Researcher: The target is a DUF433 domain-containing protein from Alkalilimnicola ehrlichii, with this sequence: MPVIDRITSDPHILDGQPHIRGTQLTVRSIIDALIKYRNCERLLAEHPELDPEDVRAAAEFAANHADSRLAC

The starting antibody Fv, numbered sequentially along its heavy (H:) and light (L:) chains, is: VH: EVQLVQSGAEVKKPGSSVKVSCKASGGTSNVYIISWVRQAPGQGLEWMGGYLSLFGTANYAQKFQGRVTITADESTSTAYMELSSLRSEDTAVYYCARNDFSFDLENIALIQEGIYWGQGTLVTVSS VL: DIQMTQSPSSLSASVGDRVTITCRASQSIDDFLNWYQQKPGKAPKLLIYDADTLESGVPSRFSGSGSGTDFTLTISSLQPEDFATYYCQQDGPYRWTFGQGTKLEIK

Predicted complex (target, then binder):
Amino acid sequence: MPVIDRITSDPHILDGQPHIRGTQLTVRSIIDALIKYRNCERLLAEHPELDPEDVRAAAEFAANHADSRLAC
Amino acid sequence: EVQLVQSGAEVKKPGSSVKVSCKASGGTSNVYIISWVRQAPGQGLEWMGGYLSLFGTANYAQKFQGRVTITADESTSTAYMELSSLRSEDTAVYYCARNDFSFDLENIALIQEGIYWGQGTLVTVSS
Amino acid sequence: DIQMTQSPSSLSASVGDRVTITCRASQSIDDFLNWYQQKPGKAPKLLIYDADTLESGVPSRFSGSGSGTDFTLTISSLQPEDFATYYCQQDGPYRWTFGQGTKLEIK
Repeated sequence: MPVIDRITSDPHILDGQPHIRGTQLTVRSIIDALIKYRNCERLLAEHPELDPEDVRAAAEFAANHADSRLAC
Repeated sequence: EVQLVQSGAEVKKPGSSVKVSCKASGGTSNVYIISWVRQAPGQGLEWMGGYLSLFGTANYAQKFQGRVTITADESTSTAYMELSSLRSEDTAVYYCARNDFSFDLENIALIQEGIYWGQGTLVTVSS
Repeated sequence: DIQMTQSPSSLSASVGDRVTITCRASQSIDDFLNWYQQKPGKAPKLLIYDADTLESGVPSRFSGSGSGTDFTLTISSLQPEDFATYYCQQDGPYRWTFGQGTKLEIK
């Protein structure tokens, strides 16, 4: 699924941080959770409130921007 | 394998600042965390703060908040820790440590590639 | 803040002994606990990560166990090169807490 459909940024929302469209759930917060839990399966077991497709979108977004650093 | 080489030992006066460098070489990843850990003579390991490359941001231990700054220069693969307002109790060996990660997009995971430590930098604060 | 308490602070043992070092977290940290060995004048060396996973190149006489708040490092048959100081560490996203250390000395 394309990350463009789920991830958005707006300078007036969360200081321009990339986030899940229509929520306050930032890419940063999802990646922090992936670092903590190592993988999506463990992350969702600990946080069943998260939509698995949002986690995938955040990870793909971060991977595509790893060389250029995610900025606000 | 990643190697971390730190700048040399320093002798500082109270009230001054020190900036320690940590240069990474080898097959480094673009997604990494740099941590700074110090050890006073005869004492244990004390975490000072960490820096996440992906977002270019740092977190600091509350004890050091306001006195420590952790930065990185991606063009030289070098991280820095600057500690200001030095006191004699800041005399310690300062280590950098680096966790490298890669994305496994098939399984939506961050794979830890390893943790590497620098050789340590002795900072002596004396009048 | 999470506090990590190691026990004992020091211990004396002979080559060939089975040695156990414990670490307690002030709140649950799941299995996000590392063990390090440090010799004088050297950087810490990772032995065990995620509570029970042996780091590559570390001898199999080292093992880790536990989850939640109580963790154990075991050396099944102590060797001369194992006399060192051992640290547990809570491993959070770019936030770490170390135990105070356990010095393992030759008897």

Modeller: Every structure here is computed, and every verdict on binding comes from a prediction of the interface, not a measurement.

Researcher: What does H:asparagine 107 to aspartate do?

Modeller: It is predicted to be neutral, so the starting design stays. Either side chain at this CDR-H3 position only grazes target Cys40, which probably leaves the added charge little to act on.

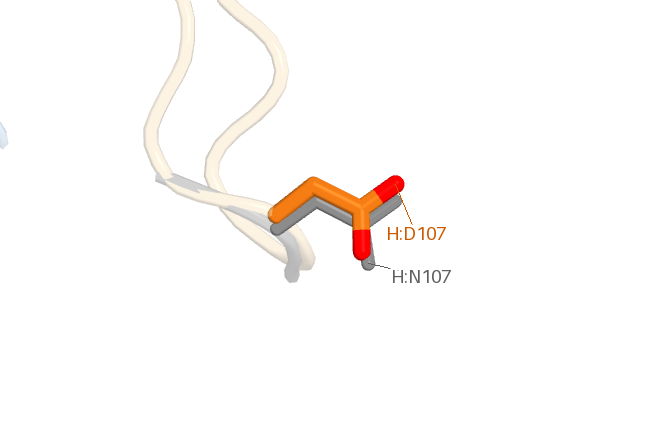
Close-up of H:asparagine 107 to aspartate, with the old side chain gray and the new one orange; target residues, blue in these views, are too distant to appear. Dashes in these pictures mark polar contacts in a single prediction; some don't hold up in repeat predictions, and the text doesn't count them.

Researcher: And H:tyrosine 51 to phenylalanine, in CDR-H2?

Modeller: That scores about level and is not kept. Removing the hydroxyl removes a hydrogen bond to target Arg69, and the ring has no lasting target contact, so that bond seems dispensable.

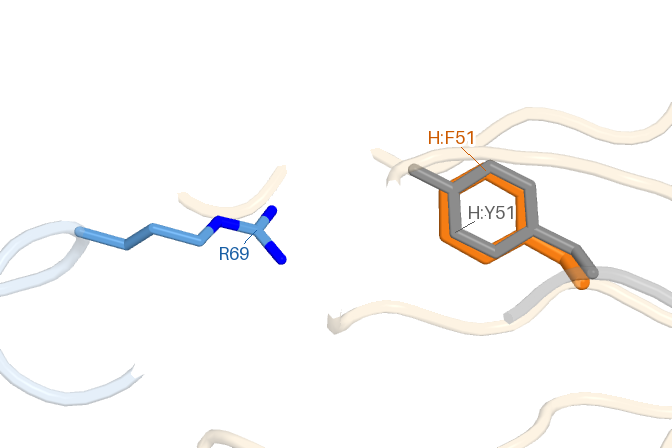
H:tyrosine 51 to phenylalanine, beside target Arg69.

Researcher: What about H:isoleucine 108 to valine, L:aspartate 30 to tyrosine and L:phenylalanine 32 to asparagine together?

Modeller: This variant is a better predicted binder and becomes the best design so far. In CDR-L1, L:Asp30 sits near the like charge of target Glu46, whereas L:Tyr30 hydrogen-bonds to it and lies against target Tyr37 and Arg42. L:Asn32 trades the phenylalanine's packing for hydrogen bonds to target Arg38 and the Lys36 backbone. H:Val108 still nestles against target Cys40, Val55 and Arg56, though the backbone bond to Cys40 drops out, as do some heavy-chain contacts elsewhere. Relief of repulsion is a plausible contributor, but no substitution is isolated.

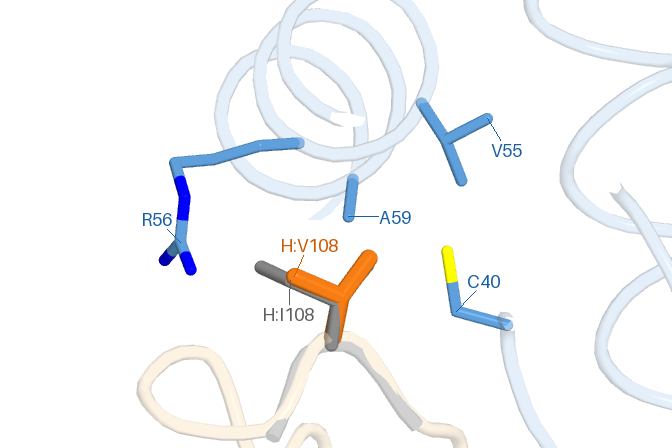
H:isoleucine 108 to valine, with target Cys40, Val55, Arg56 and Ala59.

Researcher: Suppose we add H:asparagine 30 to glutamate, H:leucine 105 to isoleucine and L:tyrosine 30 to leucine.

Modeller: The combination is expected to hurt and is dropped. H:Glu30 keeps its contact with target Leu70 but brings negative charge near Asp67. L:Leu30 retains only target Tyr37, giving up Arg42 and the bond to Glu46. H:Ile105 makes the same contacts as leucine, so suspicion falls on the other two, without proof.

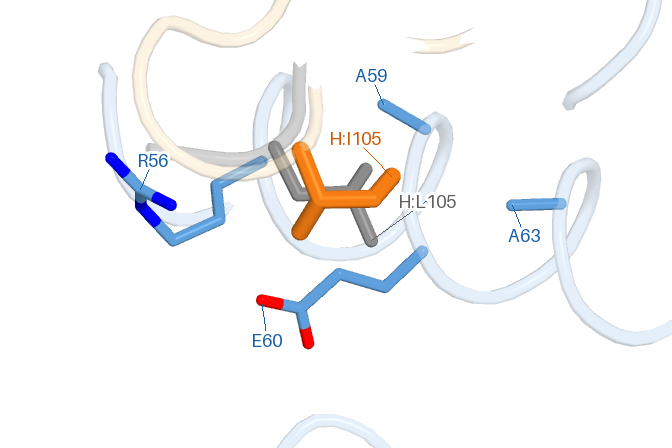
H:leucine 105 to isoleucine, with target Arg56, Ala59, Glu60 and Ala63.

Researcher: How does H:glycine 56 to arginine fare?

Modeller: It is predicted to be tolerated, with no gain, so the glycine stays. The arginine reaches target Arg69 from a CDR-H2 position that had no stable contact, but the like charges may offset the new packing. L:Tyr94 also loses its hold on target Asp32.

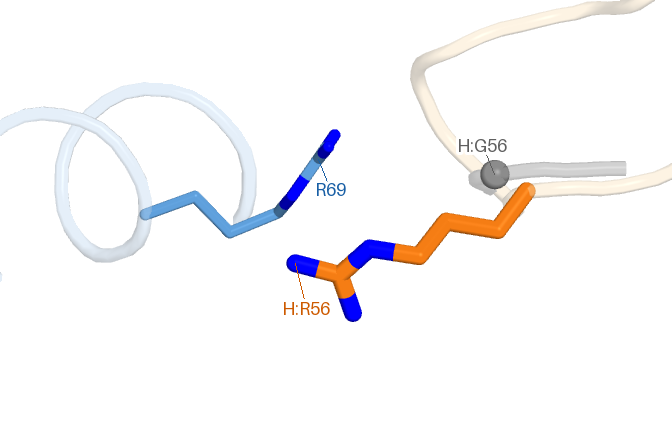
H:glycine 56 to arginine, beside target Arg69.

Researcher: And H:phenylalanine 103 to asparagine?

Modeller: That is a far poorer predicted binder and is discarded. The CDR-H3 ring covers target Ile31, Ala62 and Ala63, a nonpolar helical patch that a small amide would probably cover badly. The variant cannot be placed reliably on the target, so its contacts are unknown.

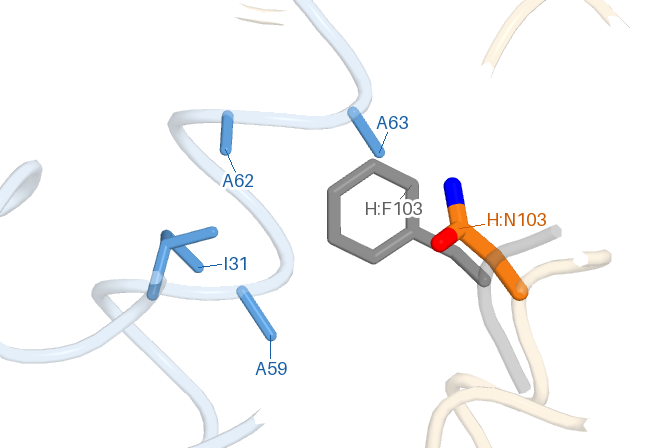
H:phenylalanine 103 to asparagine, with target Ile31, Ala59, Ala62 and Ala63.

Researcher: Staying in CDR-H3, what of H:phenylalanine 101 to aspartate, H:glutamate 106 to glutamine and H:glutamine 112 to aspartate?

Modeller: Together they are predicted to be severely damaging, and none is kept. In the best design so far, H:Phe101 rests on target Ile35, H:Glu106 has a backbone-mediated hydrogen bond with target Arg56, and H:Gln112 skims target Arg38. Placing a carboxylate against isoleucine could be costly, but with no trustworthy arrangement of the complex, the cause stays open.

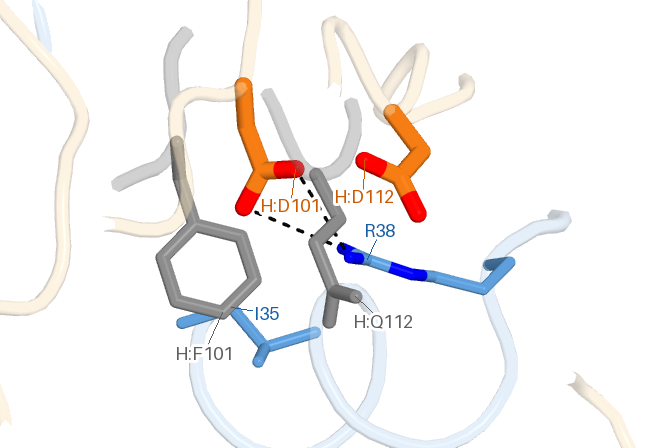
H:phenylalanine 101 to aspartate and H:glutamine 112 to aspartate, with target Ile35 and Arg38.

Researcher: What happens with L:tyrosine 94 to histidine, in CDR-L3?

Modeller: The prediction hardly moves, and the tyrosine stays. Histidine still leans on target Asp32 but lacks the hydrogen bond to it, which suggests that bond contributes little.

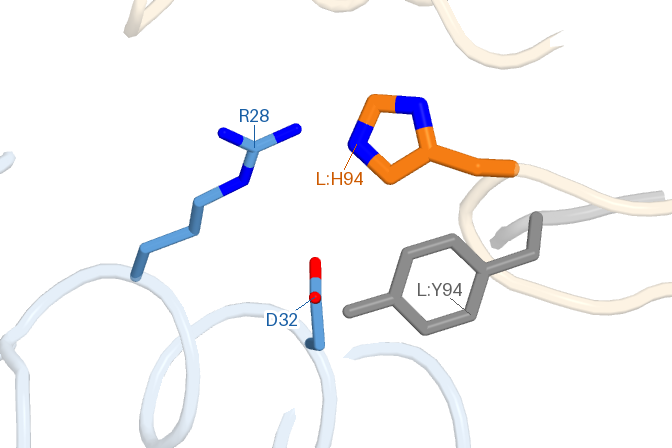
L:tyrosine 94 to histidine, with target Arg28 and Asp32.

Researcher: And L:aspartate 50 to glutamine, in CDR-L2?

Modeller: It is predicted to be neutral and is not carried forward. The salt bridge to target Arg38 becomes a hydrogen bond plus packing. L:Asn32 loses its bond to that arginine while L:Asp31 gains a salt bridge with it, so neighbours may compensate.

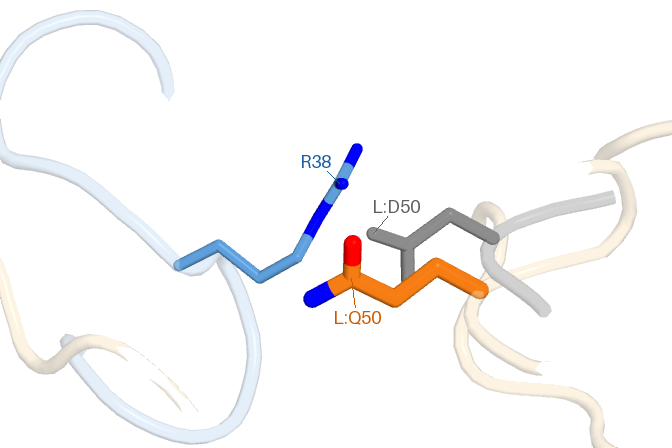
L:aspartate 50 to glutamine, beside target Arg38.

Researcher: What about H:asparagine 30 to serine, in CDR-H1?

Modeller: This scores about the same as the best design so far, which stands. Serine gives up target Leu70 and only brushes Ala66, while H:Leu52 regains target Ile35. The asparagine's packing appears nonessential.

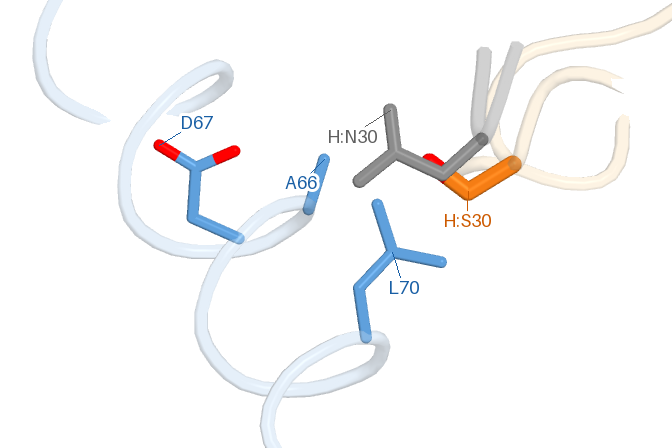
H:asparagine 30 to serine, with target Ala66, Asp67 and Leu70.

Researcher: How about H:asparagine 30 to leucine, H:leucine 105 to phenylalanine and H:leucine 110 to lysine?

Modeller: That variant scores far below the best design so far and is set aside. It yields no dependable model of the complex, so only the old contacts offer clues. H:Asn30 touches target Leu70, H:Leu105 fits against target Ala59, Glu60 and Ala63, and H:Leu110 meets target Ile35. A ring might crowd the helix at the alanines, and lysine might bury a charge against Ile35, but neither effect is tested alone.

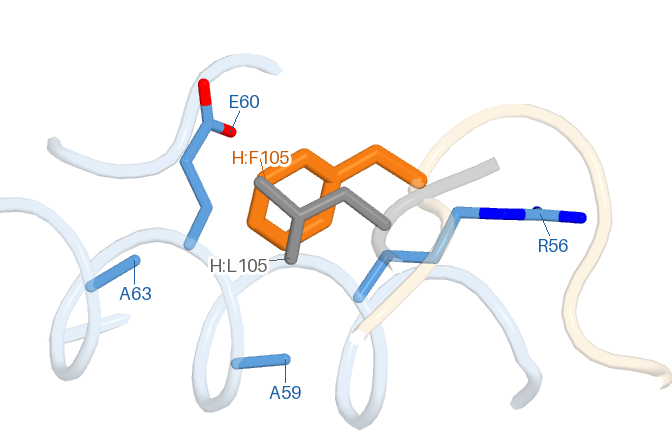
H:leucine 105 to phenylalanine, with target Arg56, Ala59, Glu60 and Ala63.

Researcher: What does L:glycine 92 to aspartate do?

Modeller: It is predicted to be beneficial, giving a new best design so far. Where glycine had no consistent contact, this CDR-L3 aspartate lies against target Lys36. Opposite charges may help, although no salt bridge is modelled. Other contacts shift too: H:Asn30 regains its bond to target Asp67, while L:Asn32 and L:Asp50 lose their bonds to target Arg38, so the benefit may not be purely local.

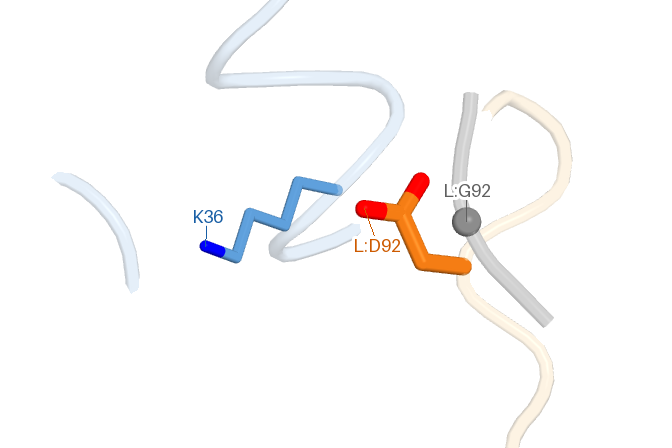
L:glycine 92 to aspartate, beside target Lys36.

Researcher: Then H:serine 53 to asparagine, H:phenylalanine 55 to tyrosine and L:aspartate 92 to arginine?

Modeller: The result is a poorer predicted binder, and all three are dropped. H:Asn53 preserves the backbone-mediated bond with target Arg69. H:Tyr55 keeps target Arg28 but loses Ile31. L:Arg92 still touches target Lys36, now positive against positive, and L:Asp50 recovers its salt bridge to target Arg38. Either the repulsion or the lost nonpolar contact could explain the decline.

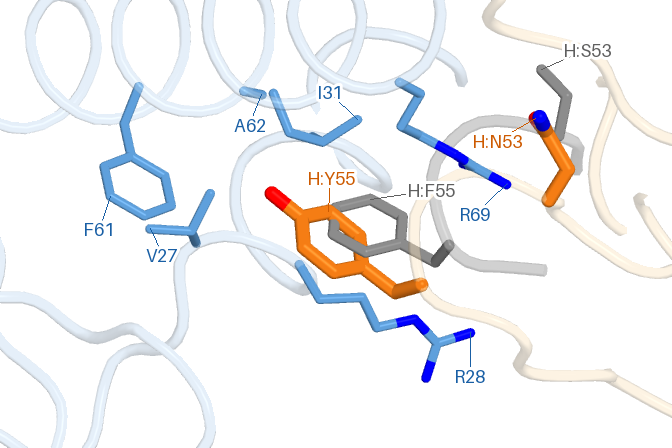
H:phenylalanine 55 to tyrosine and H:serine 53 to asparagine, with target residues including Arg28, Ile31 and Arg69.

Researcher: And L:tyrosine 94 to leucine?

Modeller: This is predicted to be advantageous and joins the best design so far. By now the tyrosine merely grazes target Arg28, whereas leucine settles against target Asp32 and Ile35. L:Tyr30 also adds packing with target Glu46, though H:Leu54 loses a bond with target Arg69. Since histidine earlier touched Asp32 without benefit, nonpolar contact with Ile35 may be what counts.

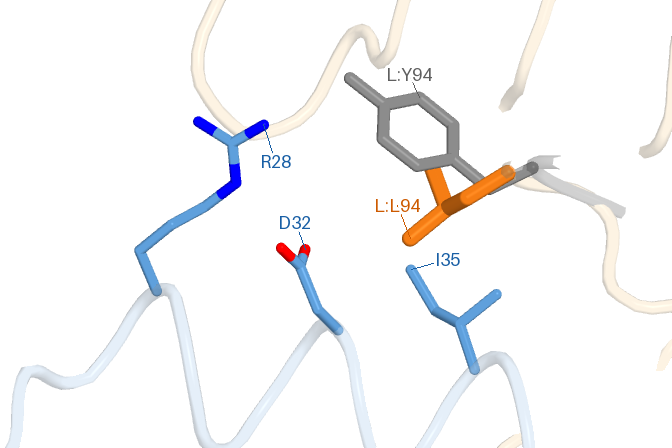
L:tyrosine 94 to leucine, with target Arg28, Asp32 and Ile35.

Researcher: What about H:threonine 28 to serine, H:glutamate 106 to lysine and L:proline 93 to tyrosine?

Modeller: They are predicted to be strongly deleterious as a set and are not kept. H:Ser28 loses a faint contact with target Leu70. H:Lys106 loses the backbone-mediated bond with target Arg56, and the salt bridge from framework H:Glu74 to target Arg69 disappears. L:Tyr93 keeps target Ile35 and adds packing and a hydrogen bond with Arg38, so its own contacts do not explain the fall. Removing proline might loosen the loop, but the effects cannot be separated.

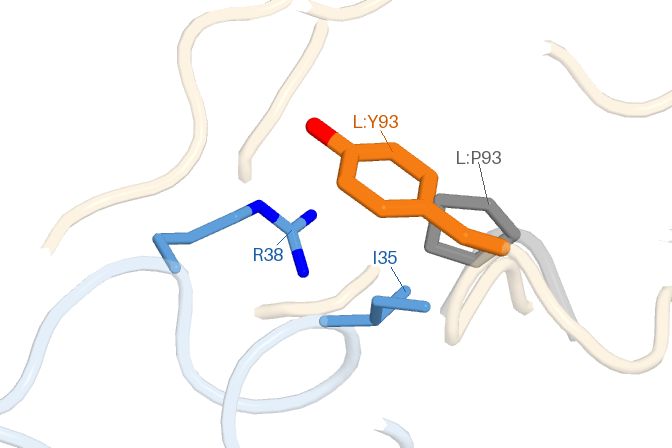
L:proline 93 to tyrosine, with target Ile35 and Arg38.

Researcher: And H:leucine 105 to alanine, L:tyrosine 30 to glutamine and L:aspartate 91 to glutamine?

Modeller: This combination is expected to hurt badly and is discarded. H:Ala105 keeps the backbone-mediated bond with target Arg56 but no longer reaches Ala59, Glu60 or Ala63. L:Gln30 hydrogen-bonds to target Arg42 but abandons Tyr37 and Glu46. L:Gln91 hydrogen-bonds to target Arg38 without the salt bridge, which L:Asp50 takes up. Lost packing in both chains is a likely cause, though the shares are unknown.

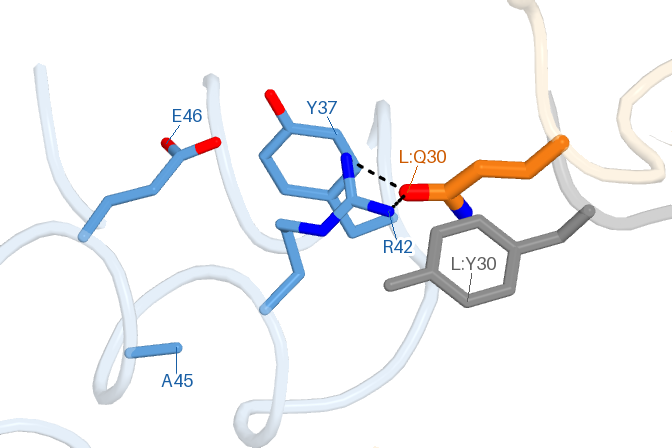
L:tyrosine 30 to glutamine, with target Tyr37, Arg42, Ala45 and Glu46.

Researcher: Which design is best overall?

Modeller: The one carrying H:Val108, L:Tyr30, L:Asn32, L:Asp92 and L:Leu94. It is a far better predicted binder than the start, and its interface is modelled with confidence. Its sequence is: VH: EVQLVQSGAEVKKPGSSVKVSCKASGGTSNVYIISWVRQAPGQGLEWMGGYLSLFGTANYAQKFQGRVTITADESTSTAYMELSSLRSEDTAVYYCARNDFSFDLENVALIQEGIYWGQGTLVTVSS VL: DIQMTQSPSSLSASVGDRVTITCRASQSIYDNLNWYQQKPGKAPKLLIYDADTLESGVPSRFSGSGSGTDFTLTISSLQPEDFATYYCQQDDPLRWTFGQGTKLEIK

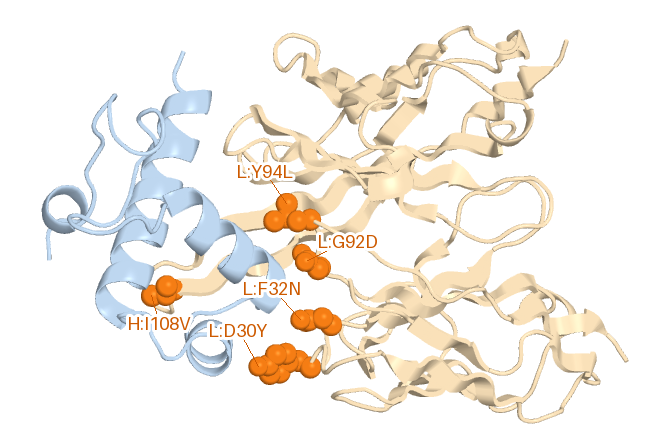
The whole final complex, with the target pale blue, the binder pale orange and side chains that differ from the start as orange spheres.

Researcher: So what does this target want from a binder?

Modeller: The predictions favor nonpolar cover for its helices. The clearest case is the aromatic H:Phe103 over target Ala62 and Ala63, with the aliphatic H:Leu105 beside it. Target Ile35 gathers H:Ile33, H:Leu52, H:Leu110, L:Pro93 and L:Leu94, while H:Phe55 covers target Ile31. H:Val108 and H:Leu110 also pair backbone to backbone with target Cys40 and Arg38.

Around that core, the predictions favor acidic side chains facing the target's basic ones: L:Asp92 at Lys36, L:Asp91 at Arg38, L:Asp31 at Arg42 and H:Glu74 at Arg69, though only the first is tested alone. L:Tyr30 appears to suit target Tyr37, Arg42 and Glu46 by combining a broad ring with a hydroxyl. H:Tyr51, H:Asn107, H:Asn30 and L:Asp50 each tolerate a modest change.

The predictions argue against a small polar residue in place of H:Phe103. More tentatively, since the evidence comes from combined substitutions, they also disfavor charges facing target Ile35, shrinking H:Leu105 or L:Tyr30, and like charges beside target Lys36, Glu46 or Asp67.